# Tuning an antibody Fv against a bacterial thioredoxin

The target was a thioredoxin from Myxococcota: MSIADQLFASPGLTVVDFTAAWCGPCRQLAPVLHEIEQAYAGRARVVEVDTDEEPALAQAFRVTAMPTVVLLRDGREVGRFVGARPKKFVVGVVERALAGDVAIASP

The starting binder was an antibody Fv: VH: EVKLEESGGGLVQPGGSMKLSCVASGITFSDYAISWVRQSPEKGLEWVAEIGTKKSNYATHYAASVKGRFTISRDDSKSSVYLQMNNLRPEDTGIYYCTTIRFGFNAYKYWGQGTSLTVSS VL: DIVLTQSPASLAVSLGQRATISCRASESLRDGSLNLLNWFQQRPGQPPKLLIYAGLLLASGVPARFSGSGSGTDFSLNIHPMEEDDTAMYFCQQSRSDRHTFGGGTKLEIK

Backbone model:
Amino acid sequence: MSIADQLFASPGLTVVDFTAAWCGPCRQLAPVLHEIEQAYAGRARVVEVDTDEEPALAQAFRVTAMPTVVLLRDGREVGRFVGARPKKFVVGVVERALAGDVAIASP
Amino acid sequence: EVKLEESGGGLVQPGGSMKLSCVASGITFSDYAISWVRQSPEKGLEWVAEIGTKKSNYATHYAASVKGRFTISRDDSKSSVYLQMNNLRPEDTGIYYCTTIRFGFNAYKYWGQGTSLTVSS
Amino acid sequence: DIVLTQSPASLAVSLGQRATISCRASESLRDGSLNLLNWFQQRPGQPPKLLIYAGLLLASGVPARFSGSGSGTDFSLNIHPMEEDDTAMYFCQQSRSDRHTFGGGTKLEIK
């Protein structure tokens, strides 16, 4: 199953982390997203996309900076944010996406 | 292996009725919205009807050219979708394909081989 | 309904060269960041086969010589290098609206 298929593999919320190995802020965000994945098991999925391995997918989502996190609900983008963020910020975005309130998170 | 197999086509006179069936295997059928797409030399590929999944409460949508005459339905326990076609017209002539969109995936990935319908006097 | 206009209607390309097929939509096919425009190949006697989705994403099992580009209303399918098996009809299709529509098709053949 391709990464693109994984993004749409189940209904509900998918948190897509567009990342790269060379990206310092991405390394800061990764443990935060790991905590989110654990805390929201069954309610949200976290998917990492390495932009060097998946340039077409990054282009399709118009990723221009690292990290970019895109929130998909039922295959449709409902929000995104750029850069490493503290857990409380990320939780807020995830909770709004789960509740159906669109989070236009552009700090 | 994913298979979609259409059946029920044939020759019918204008004003007549026909019911098409499509049986799927090799997928979790209930996860897919199912569409009928027809093809003729005159109009090319033309989307006809769609039925959603349980999540959408099996919402249906129809092309304007068939609305009121065609009814799409599905039976997830039989992995089957149906197209009841009434008051058929010569312009309904073509090859009818069943095809799938997975929930969240916005492209027709799996297609049947098609069943031919000819509406002619 | 959203109208998709393909050009050219017919194209002959020498083996190993580049084939380019265009699709223009009557309104934008963007939904958020994604362009909901797909490309299909149809060989004689066969159903359509998905090649490209979301404007540029290669479907599983499709050779890398197929590629998509474009955004909004203007899209292209490129085939490079052209091979004998690529002789077929090619269609664009939009999923931006509930009423999906197809382009009129482009016949591609070896020159």

Residues are numbered sequentially along each chain, with binder positions marked VH or VL. The site included two helical stretches of the target, one bearing Ala4, Asp5, Phe8 and Ala9, the other Ala56, Leu57, Gln59, Ala60 and Phe61. Nearby loops supplied Ser10, Pro11, Arg62 and Asp74, while Arg76, Glu77 and Arg80 sat in strand positions.

The structures and binding outcomes here are all computational estimates, and none was measured.

## 1. VL Tyr53Glu

Framework residue VL Tyr53, which rested against target Ala4, became glutamate. This variant was predicted to stick to the target far worse than the starting design. It could not be placed reliably, but losing a broad ring and adding negative charge near target Asp5 could both have hurt.

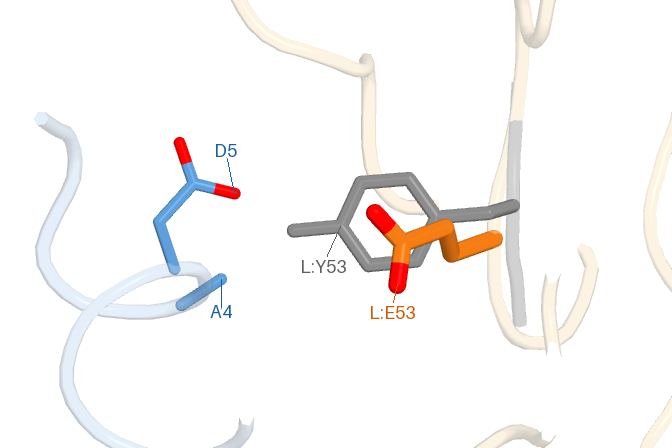
VL Tyr53Glu near target Ala4 and Asp5, with the old side chain gray, the new one orange and target residues blue. The close-ups each come from a single predicted structure, whose polar contacts are dashed; the description keeps to bonds found in a majority of the models.

## 2. VH Phe103Leu

In CDR-H3, VH Phe103 lay across target Ser10, Pro11 and Asp74. Engineered into the starting design, leucine loosened predicted binding. No dependable binding geometry emerged, though the shorter, branched side chain may have lacked the reach to span both target loops.

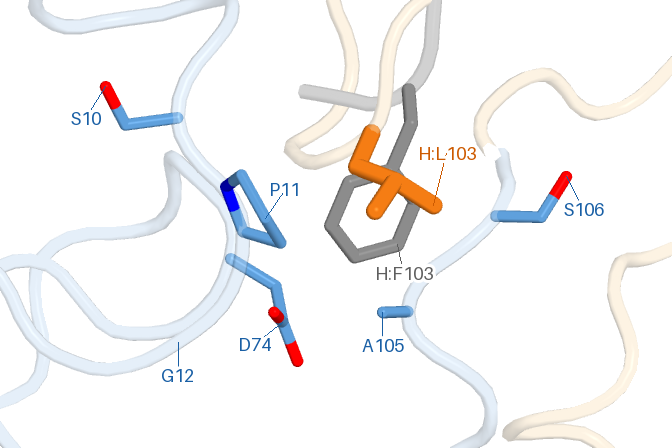
VH Phe103Leu beside target Ser10, Pro11 and Asp74.

## 3. VH Gly104Thr

VH Gly104 only grazed target Phe8, Asp74 and Gly75. With threonine there, the binder was expected to bind less avidly than the starting design. Its contacts were uncertain. A branched side chain may have crowded the spot or restricted a backbone shape that glycine allowed.

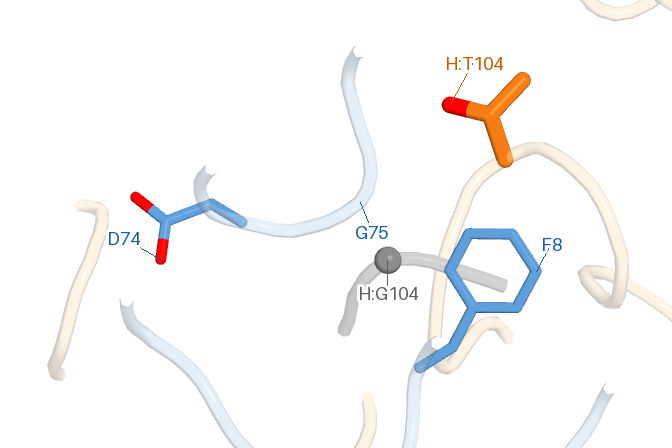
VH Gly104Thr, overlaid on the earlier design's pose, near target Phe8, Asp74 and Gly75.

## 4. VH Gly104Tyr, VL Arg30Ser and VL Ser33His

The same glycine changed along with two CDR-L1 residues. VL Arg30 lay against the like-charged target Arg62, while VL Ser33 touched target Phe61 and hydrogen-bonded to Arg62, Glu77 and Arg80. Together, the substitutions yielded a far looser predicted binder, with no settled placement. Bulky rings may have fitted poorly at the two small positions, but the effects could not be separated.

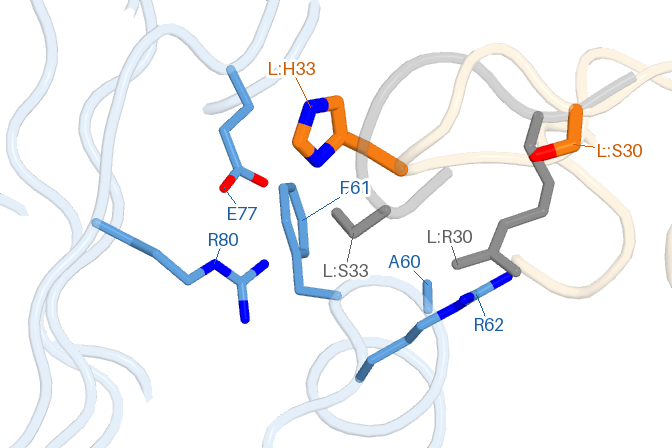
VL Ser33His and Arg30Ser near target Phe61, Arg62, Glu77 and Arg80.

## 5. VL Leu34Asp

VL Leu34 nestled against target Ala60 and Phe61. The aspartate variant was computed to bind far less avidly than the starting design. The model left its contacts unresolved, but burying a carboxylate against these nonpolar residues would probably have cost hydration with little in return.

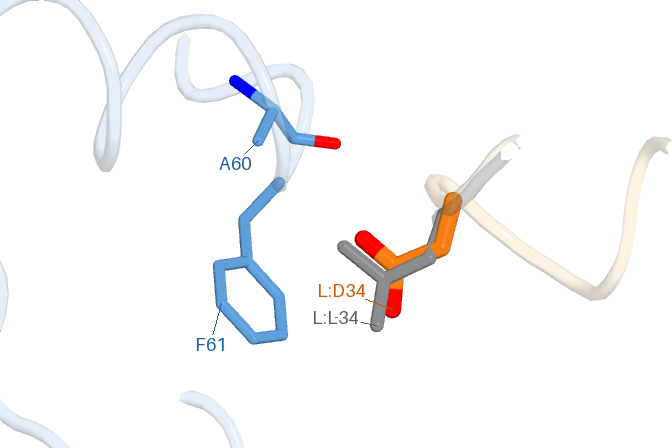
VL Leu34Asp, overlaid on the earlier design's pose, beside target Ala60 and Phe61.

## 6. VH Phe103Leu and VL Leu34Glu

This variant changed both the VH ring over target Ser10, Pro11 and Asp74 and the VL leucine against target Ala60 and Phe61. Placed in the starting design, the pair shifted predicted binding sharply for the worse and gave no trustworthy complex. VH Phe103Leu had already hurt alone, and glutamate plausibly suited the nonpolar patch as poorly as aspartate had.

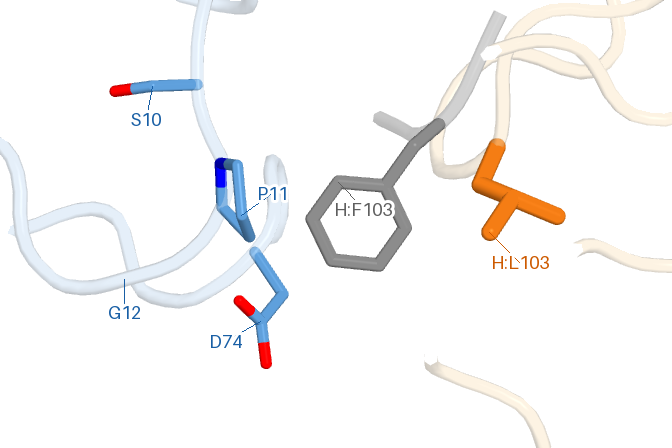
VH Phe103Leu, overlaid on the earlier design's pose, near target Ser10, Pro11 and Asp74.

## 7. VH Phe103Arg and VL Leu56Arg

Arginine replaced both VH Phe103, on the target's Pro11 loop, and VL Leu56, a CDR-L2 residue against target Ala56, Gln59 and Ala60. The binder bearing both was predicted to stick far worse than the starting design, and its orientation was unclear. A long, charged side chain may have suited the alanine-rich helix poorly, although neither substitution was tested alone.

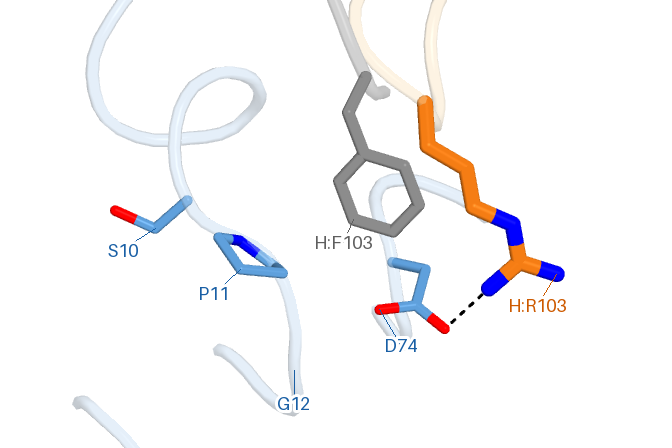
VH Phe103Arg beside target Ser10, Pro11 and Asp74.

## 8. VL Leu57Tyr

VL Leu57 sat against the target's Ala56, Leu57 and Ala60. Introducing tyrosine greatly loosened modelled binding. No reliable contacts could be read, but the longer, rigid ring may have been too large for this close fit against the helix.

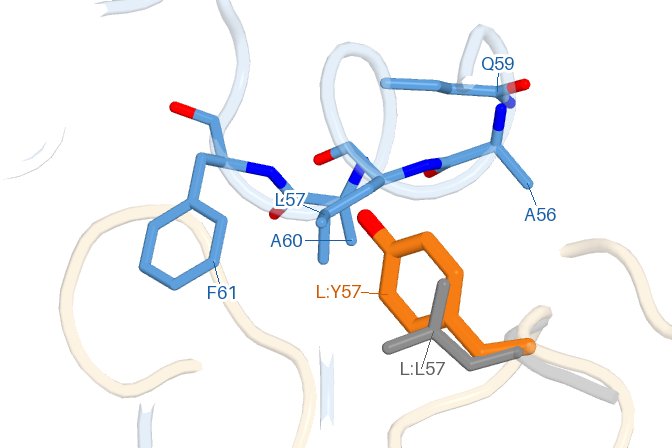
VL Leu57Tyr, overlaid on the earlier design's pose, against target Ala56, Leu57 and Ala60.

## 9. VH Arg102Lys and VL Leu34Tyr

VH Arg102 touched target Ala9 and hydrogen-bonded to its backbone, while VL Leu34 covered target Ala60 and Phe61. With lysine and tyrosine in their places, the binder was expected to bind far less avidly. It found no convincing placement. A lost hydrogen bond or crowding by the ring could have been responsible.

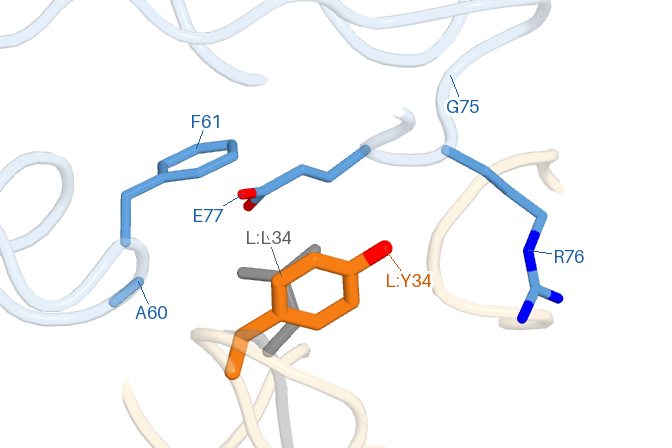
VL Leu34Tyr near target Ala60, Phe61 and Glu77.

## 10. VL Ala59Lys

VL Ala59, in CDR-L2, had no consistent contact with the target. Substituting lysine yielded a tighter predicted binder, which replaced the starting design as the best design so far. The lysine formed a salt bridge with target Asp5, although VH Arg102 eased away from target Ala9. The gain probably came from reaching a charge that alanine could not.

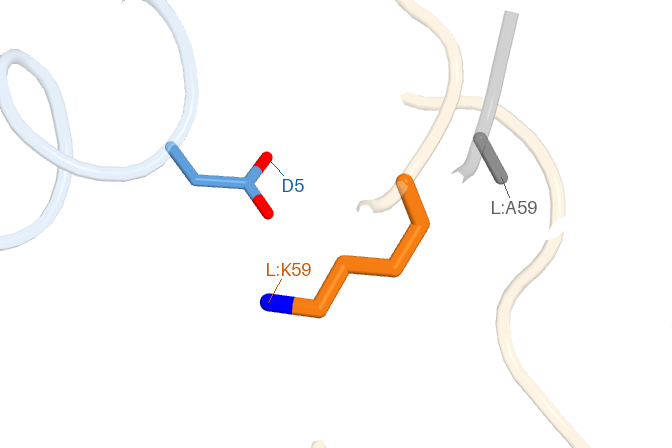
VL Ala59Lys beside target Asp5.

## 11. VH Gly104Lys and VL Leu57Tyr

VH Gly104 now skimmed target Asp74, Gly75 and Arg76, and VL Leu57 touched target Phe8 as well as Ala56, Leu57 and Ala60. The double variant was computed to bind far less avidly than the best design so far. Its geometry was unresolved, but the tyrosine, already damaging alone, may have been enough to explain the drop.

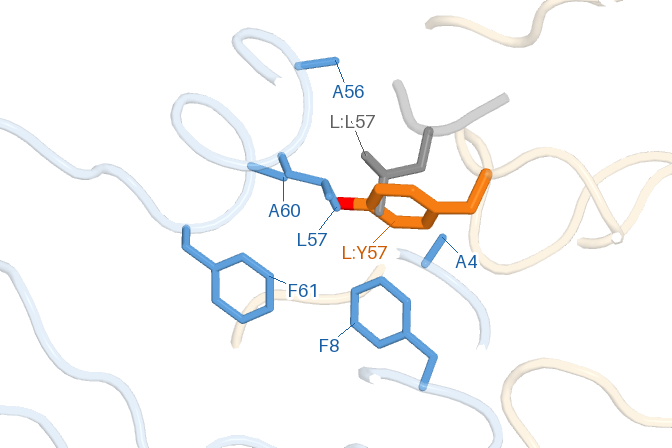
VL Leu57Tyr among target Phe8, Ala56, Leu57 and Ala60.

## 12. VL Asp31Trp, Ser33Asp and Leu57Tyr

VL Asp31 formed a salt bridge with target Arg76, VL Ser33 hydrogen-bonded to target Glu77 and Arg80, and VL Leu57 touched both helices. Placed in the best design so far, these substitutions shifted predicted binding very unfavorably, leaving no clear arrangement. Beyond the tyrosine's likely cost, removing an ion pair and putting an acid beside target Glu77 may have contributed.

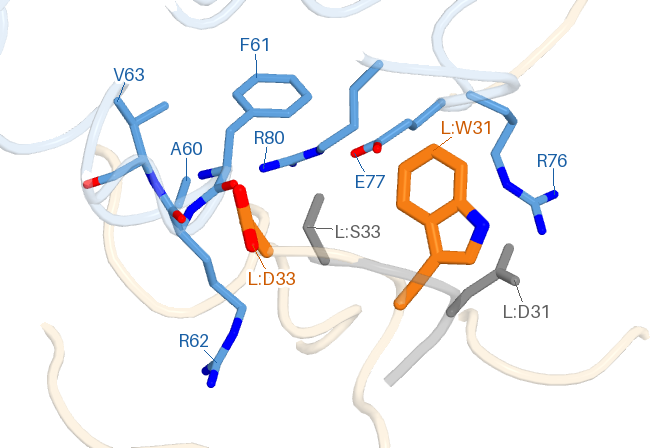
VL Asp31Trp and Ser33Asp, overlaid on the earlier design's pose, near target Arg62, Arg76, Glu77 and Arg80.

## 13. VH Arg102Phe and VL Arg30Gln

VH Arg102 by now only brushed target Ala9, and VL Arg30 still lay against target Arg62. The binder bearing phenylalanine and glutamine was predicted to stick better, and both were carried forward.

VH Phe102 rested on target Ala9, VL Gln30 hydrogen-bonded to target Arg62, and the VH Gly104 backbone gained a hydrogen bond to target Arg76. Trading charge repulsion for a hydrogen bond plausibly helped, though the credit could not be divided.

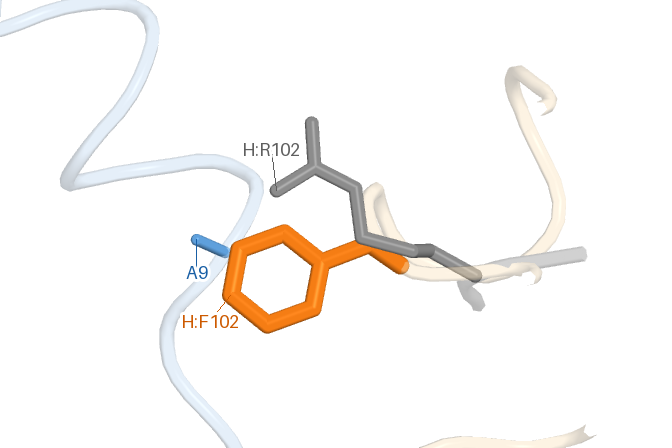
VH Arg102Phe beside target Ala9.

## 14. VH Phe102Leu and VL Asn35Asp

VH Phe102 lay on target Ala9, while VL Asn35 made only glancing contact with target Arg62. Engineered into the best design so far, leucine and aspartate tightened predicted binding, and both were kept.

VL Asp35 formed a salt bridge with target Arg62, which now leaned on VL Gln30 in place of VL Ser33. VL Ser60 gained a hydrogen bond to target Ser2. Since VH Leu102 had no lasting contact, the charge pair was the likelier cause, though it was not isolated.

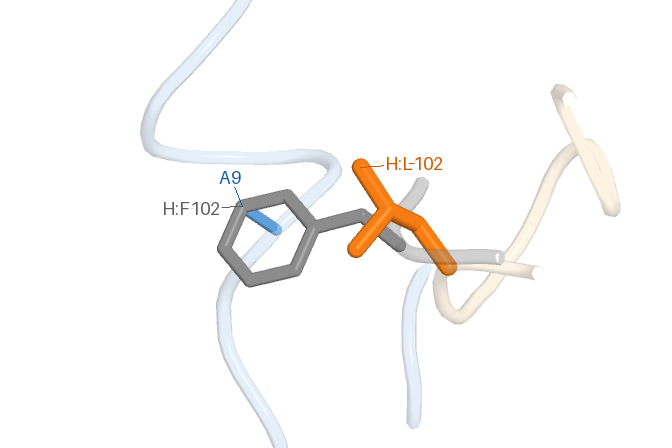
VH Phe102Leu near target Ala9.

## 15. VH Phe105Trp, VL Tyr53Trp and VL Ser60Gly

VH Phe105 touched target Phe8. VL Tyr53 lay against target Ala4, Asp5 and Phe8, hydrogen-bonding to the first two, and VL Ser60 hydrogen-bonded to target Ser2 and Asp5. The triple variant was expected to bind far less avidly than the best design so far.

VH Trp105 added contacts with target Gly75 and Arg76. However, VL Trp53 lost target Ala4 and the hydrogen bonds to the helix backbone, and VL Gly60 kept only its backbone bond to target Asp5. Those losses may have outweighed the extra packing.

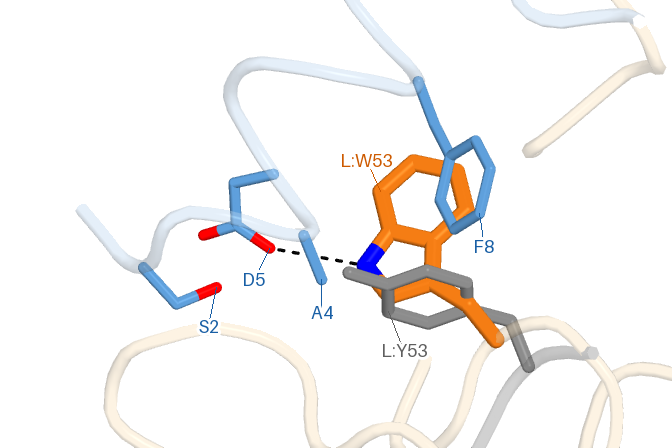
VL Tyr53Trp near target Ser2, Ala4, Asp5 and Phe8.

## 16. VH Ser56His, VL Ser33Tyr and VL Leu57Tyr

VH Ser56 touched target Ser106, VL Ser33 hydrogen-bonded to target Arg62, Glu77 and Arg80, and VL Leu57 contacted both helices. With all three replaced, the binder was modelled as binding far less avidly, in no well-defined position. VL Leu57Tyr was again a suspect, so the result said little about either serine.

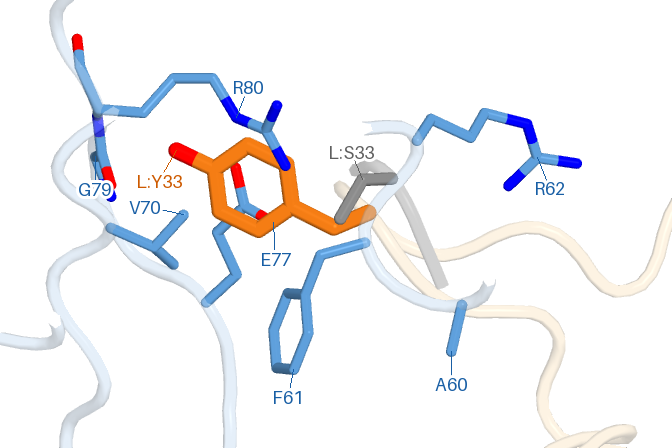
VL Ser33Tyr, overlaid on the earlier design's pose, near target Phe61, Arg62, Glu77 and Arg80.

## 17. VL Lys59Arg

VL Lys59 held its salt bridge with target Asp5. Substituting arginine yielded a looser predicted binder. Despite carrying the same charge, arginine scarcely met Asp5, suggesting that its broad, flat tip could not sit where lysine's compact amine had.

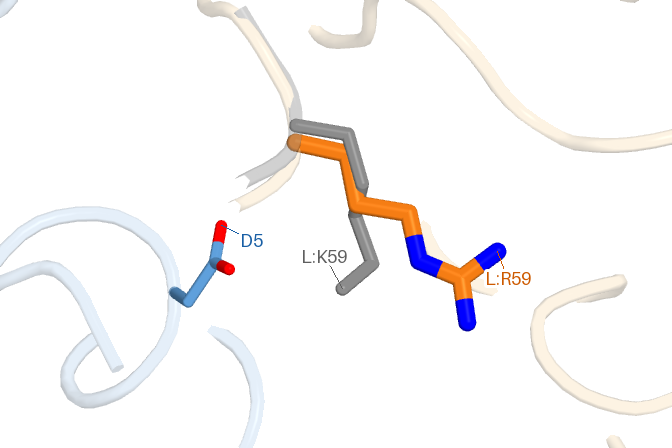
VL Lys59Arg beside target Asp5.

## 18. VH Phe103Arg, Phe105Thr and Lys109Phe

VH Phe103 covered target Ser10, Pro11 and Asp74, and VH Phe105 touched target Phe8. VH Lys109, originally paired with target Asp5, no longer had a stable partner. Placed in the best design so far, the substitutions shifted predicted binding favorably and were kept.

VH Arg103 preserved the ring's contacts and added a hydrogen bond to the target Ala9 backbone. VH Thr105 still touched target Phe8, now joined by VH Leu102, and VH Phe109 lay against target Asp5. VH Lys55 settled against target Asp74 and VL Ser60 against target Met1, while hydrogen bonds from VH Gly104 to target Asp74 and VL Ser60 to target Ser2 disappeared.

No substitution could be credited alone. Still, arginine may have offered the reach that leucine lacked at VH 103, which casts suspicion on VL Leu56Arg in variant 7.

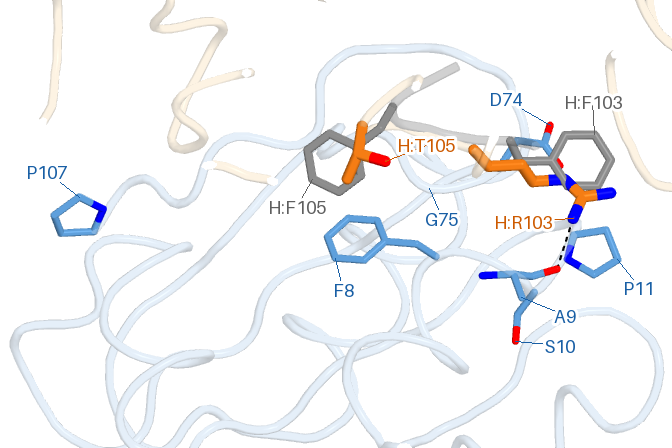
VH Phe103Arg and Phe105Thr near target Phe8, Ala9, Ser10, Pro11 and Asp74.

## What this target wants from a binder

Variant 18 was the overall best, with a confidently modelled interface and far better predicted binding than the start. It carried VH Arg102Leu, Phe103Arg, Phe105Thr and Lys109Phe, plus VL Arg30Gln, Asn35Asp and Ala59Lys.

Its sequence was: VH: EVKLEESGGGLVQPGGSMKLSCVASGITFSDYAISWVRQSPEKGLEWVAEIGTKKSNYATHYAASVKGRFTISRDDSKSSVYLQMNNLRPEDTGIYYCTTILRGTNAYFYWGQGTSLTVSS VL: DIVLTQSPASLAVSLGQRATISCRASESLQDGSLDLLNWFQQRPGQPPKLLIYAGLLLKSGVPARFSGSGSGTDFSLNIHPMEEDDTAMYFCQQSRSDRHTFGGGTKLEIK

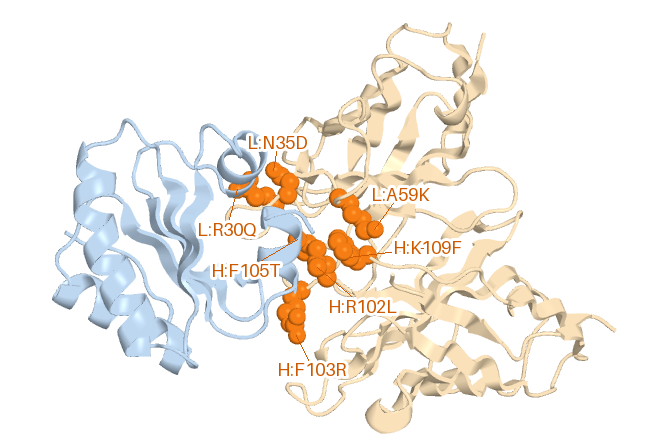
The final complex, with the target pale blue, the binder pale orange and side chains that differ from the start as orange spheres.

The predictions favored keeping leucines at VL 34, 56 and 57 against the largely nonpolar surface around target Ala60. They also favored tyrosine at VL 53, where it combined packing with hydrogen bonds to target Ala4 and Asp5.

Around that core, they favored complementary polar groups: lysine at VL 59 for target Asp5, and glutamine at VL 30 with aspartate at VL 35 for target Arg62. The best design also retained the small VL Ser33 beside target Glu77 and the salt bridge from VH Lys55 to target Asp74.

CDR-H3 was more adaptable. The predictions favored glycine at VH 104 and a far-reaching side chain at VH 103, over target Pro11 and Asp74. Leucine at VH 102, threonine at VH 105 and phenylalanine at VH 109 covered the helix bearing target Asp5 and Phe8, though each was supported only in combination.

The clearest things to avoid, each unfavorable alone in the predictions, were aspartate at VL 34, glutamate at VL 53, tyrosine at VL 57, arginine in place of VL Lys59, leucine at VH 103 and threonine at VH 104.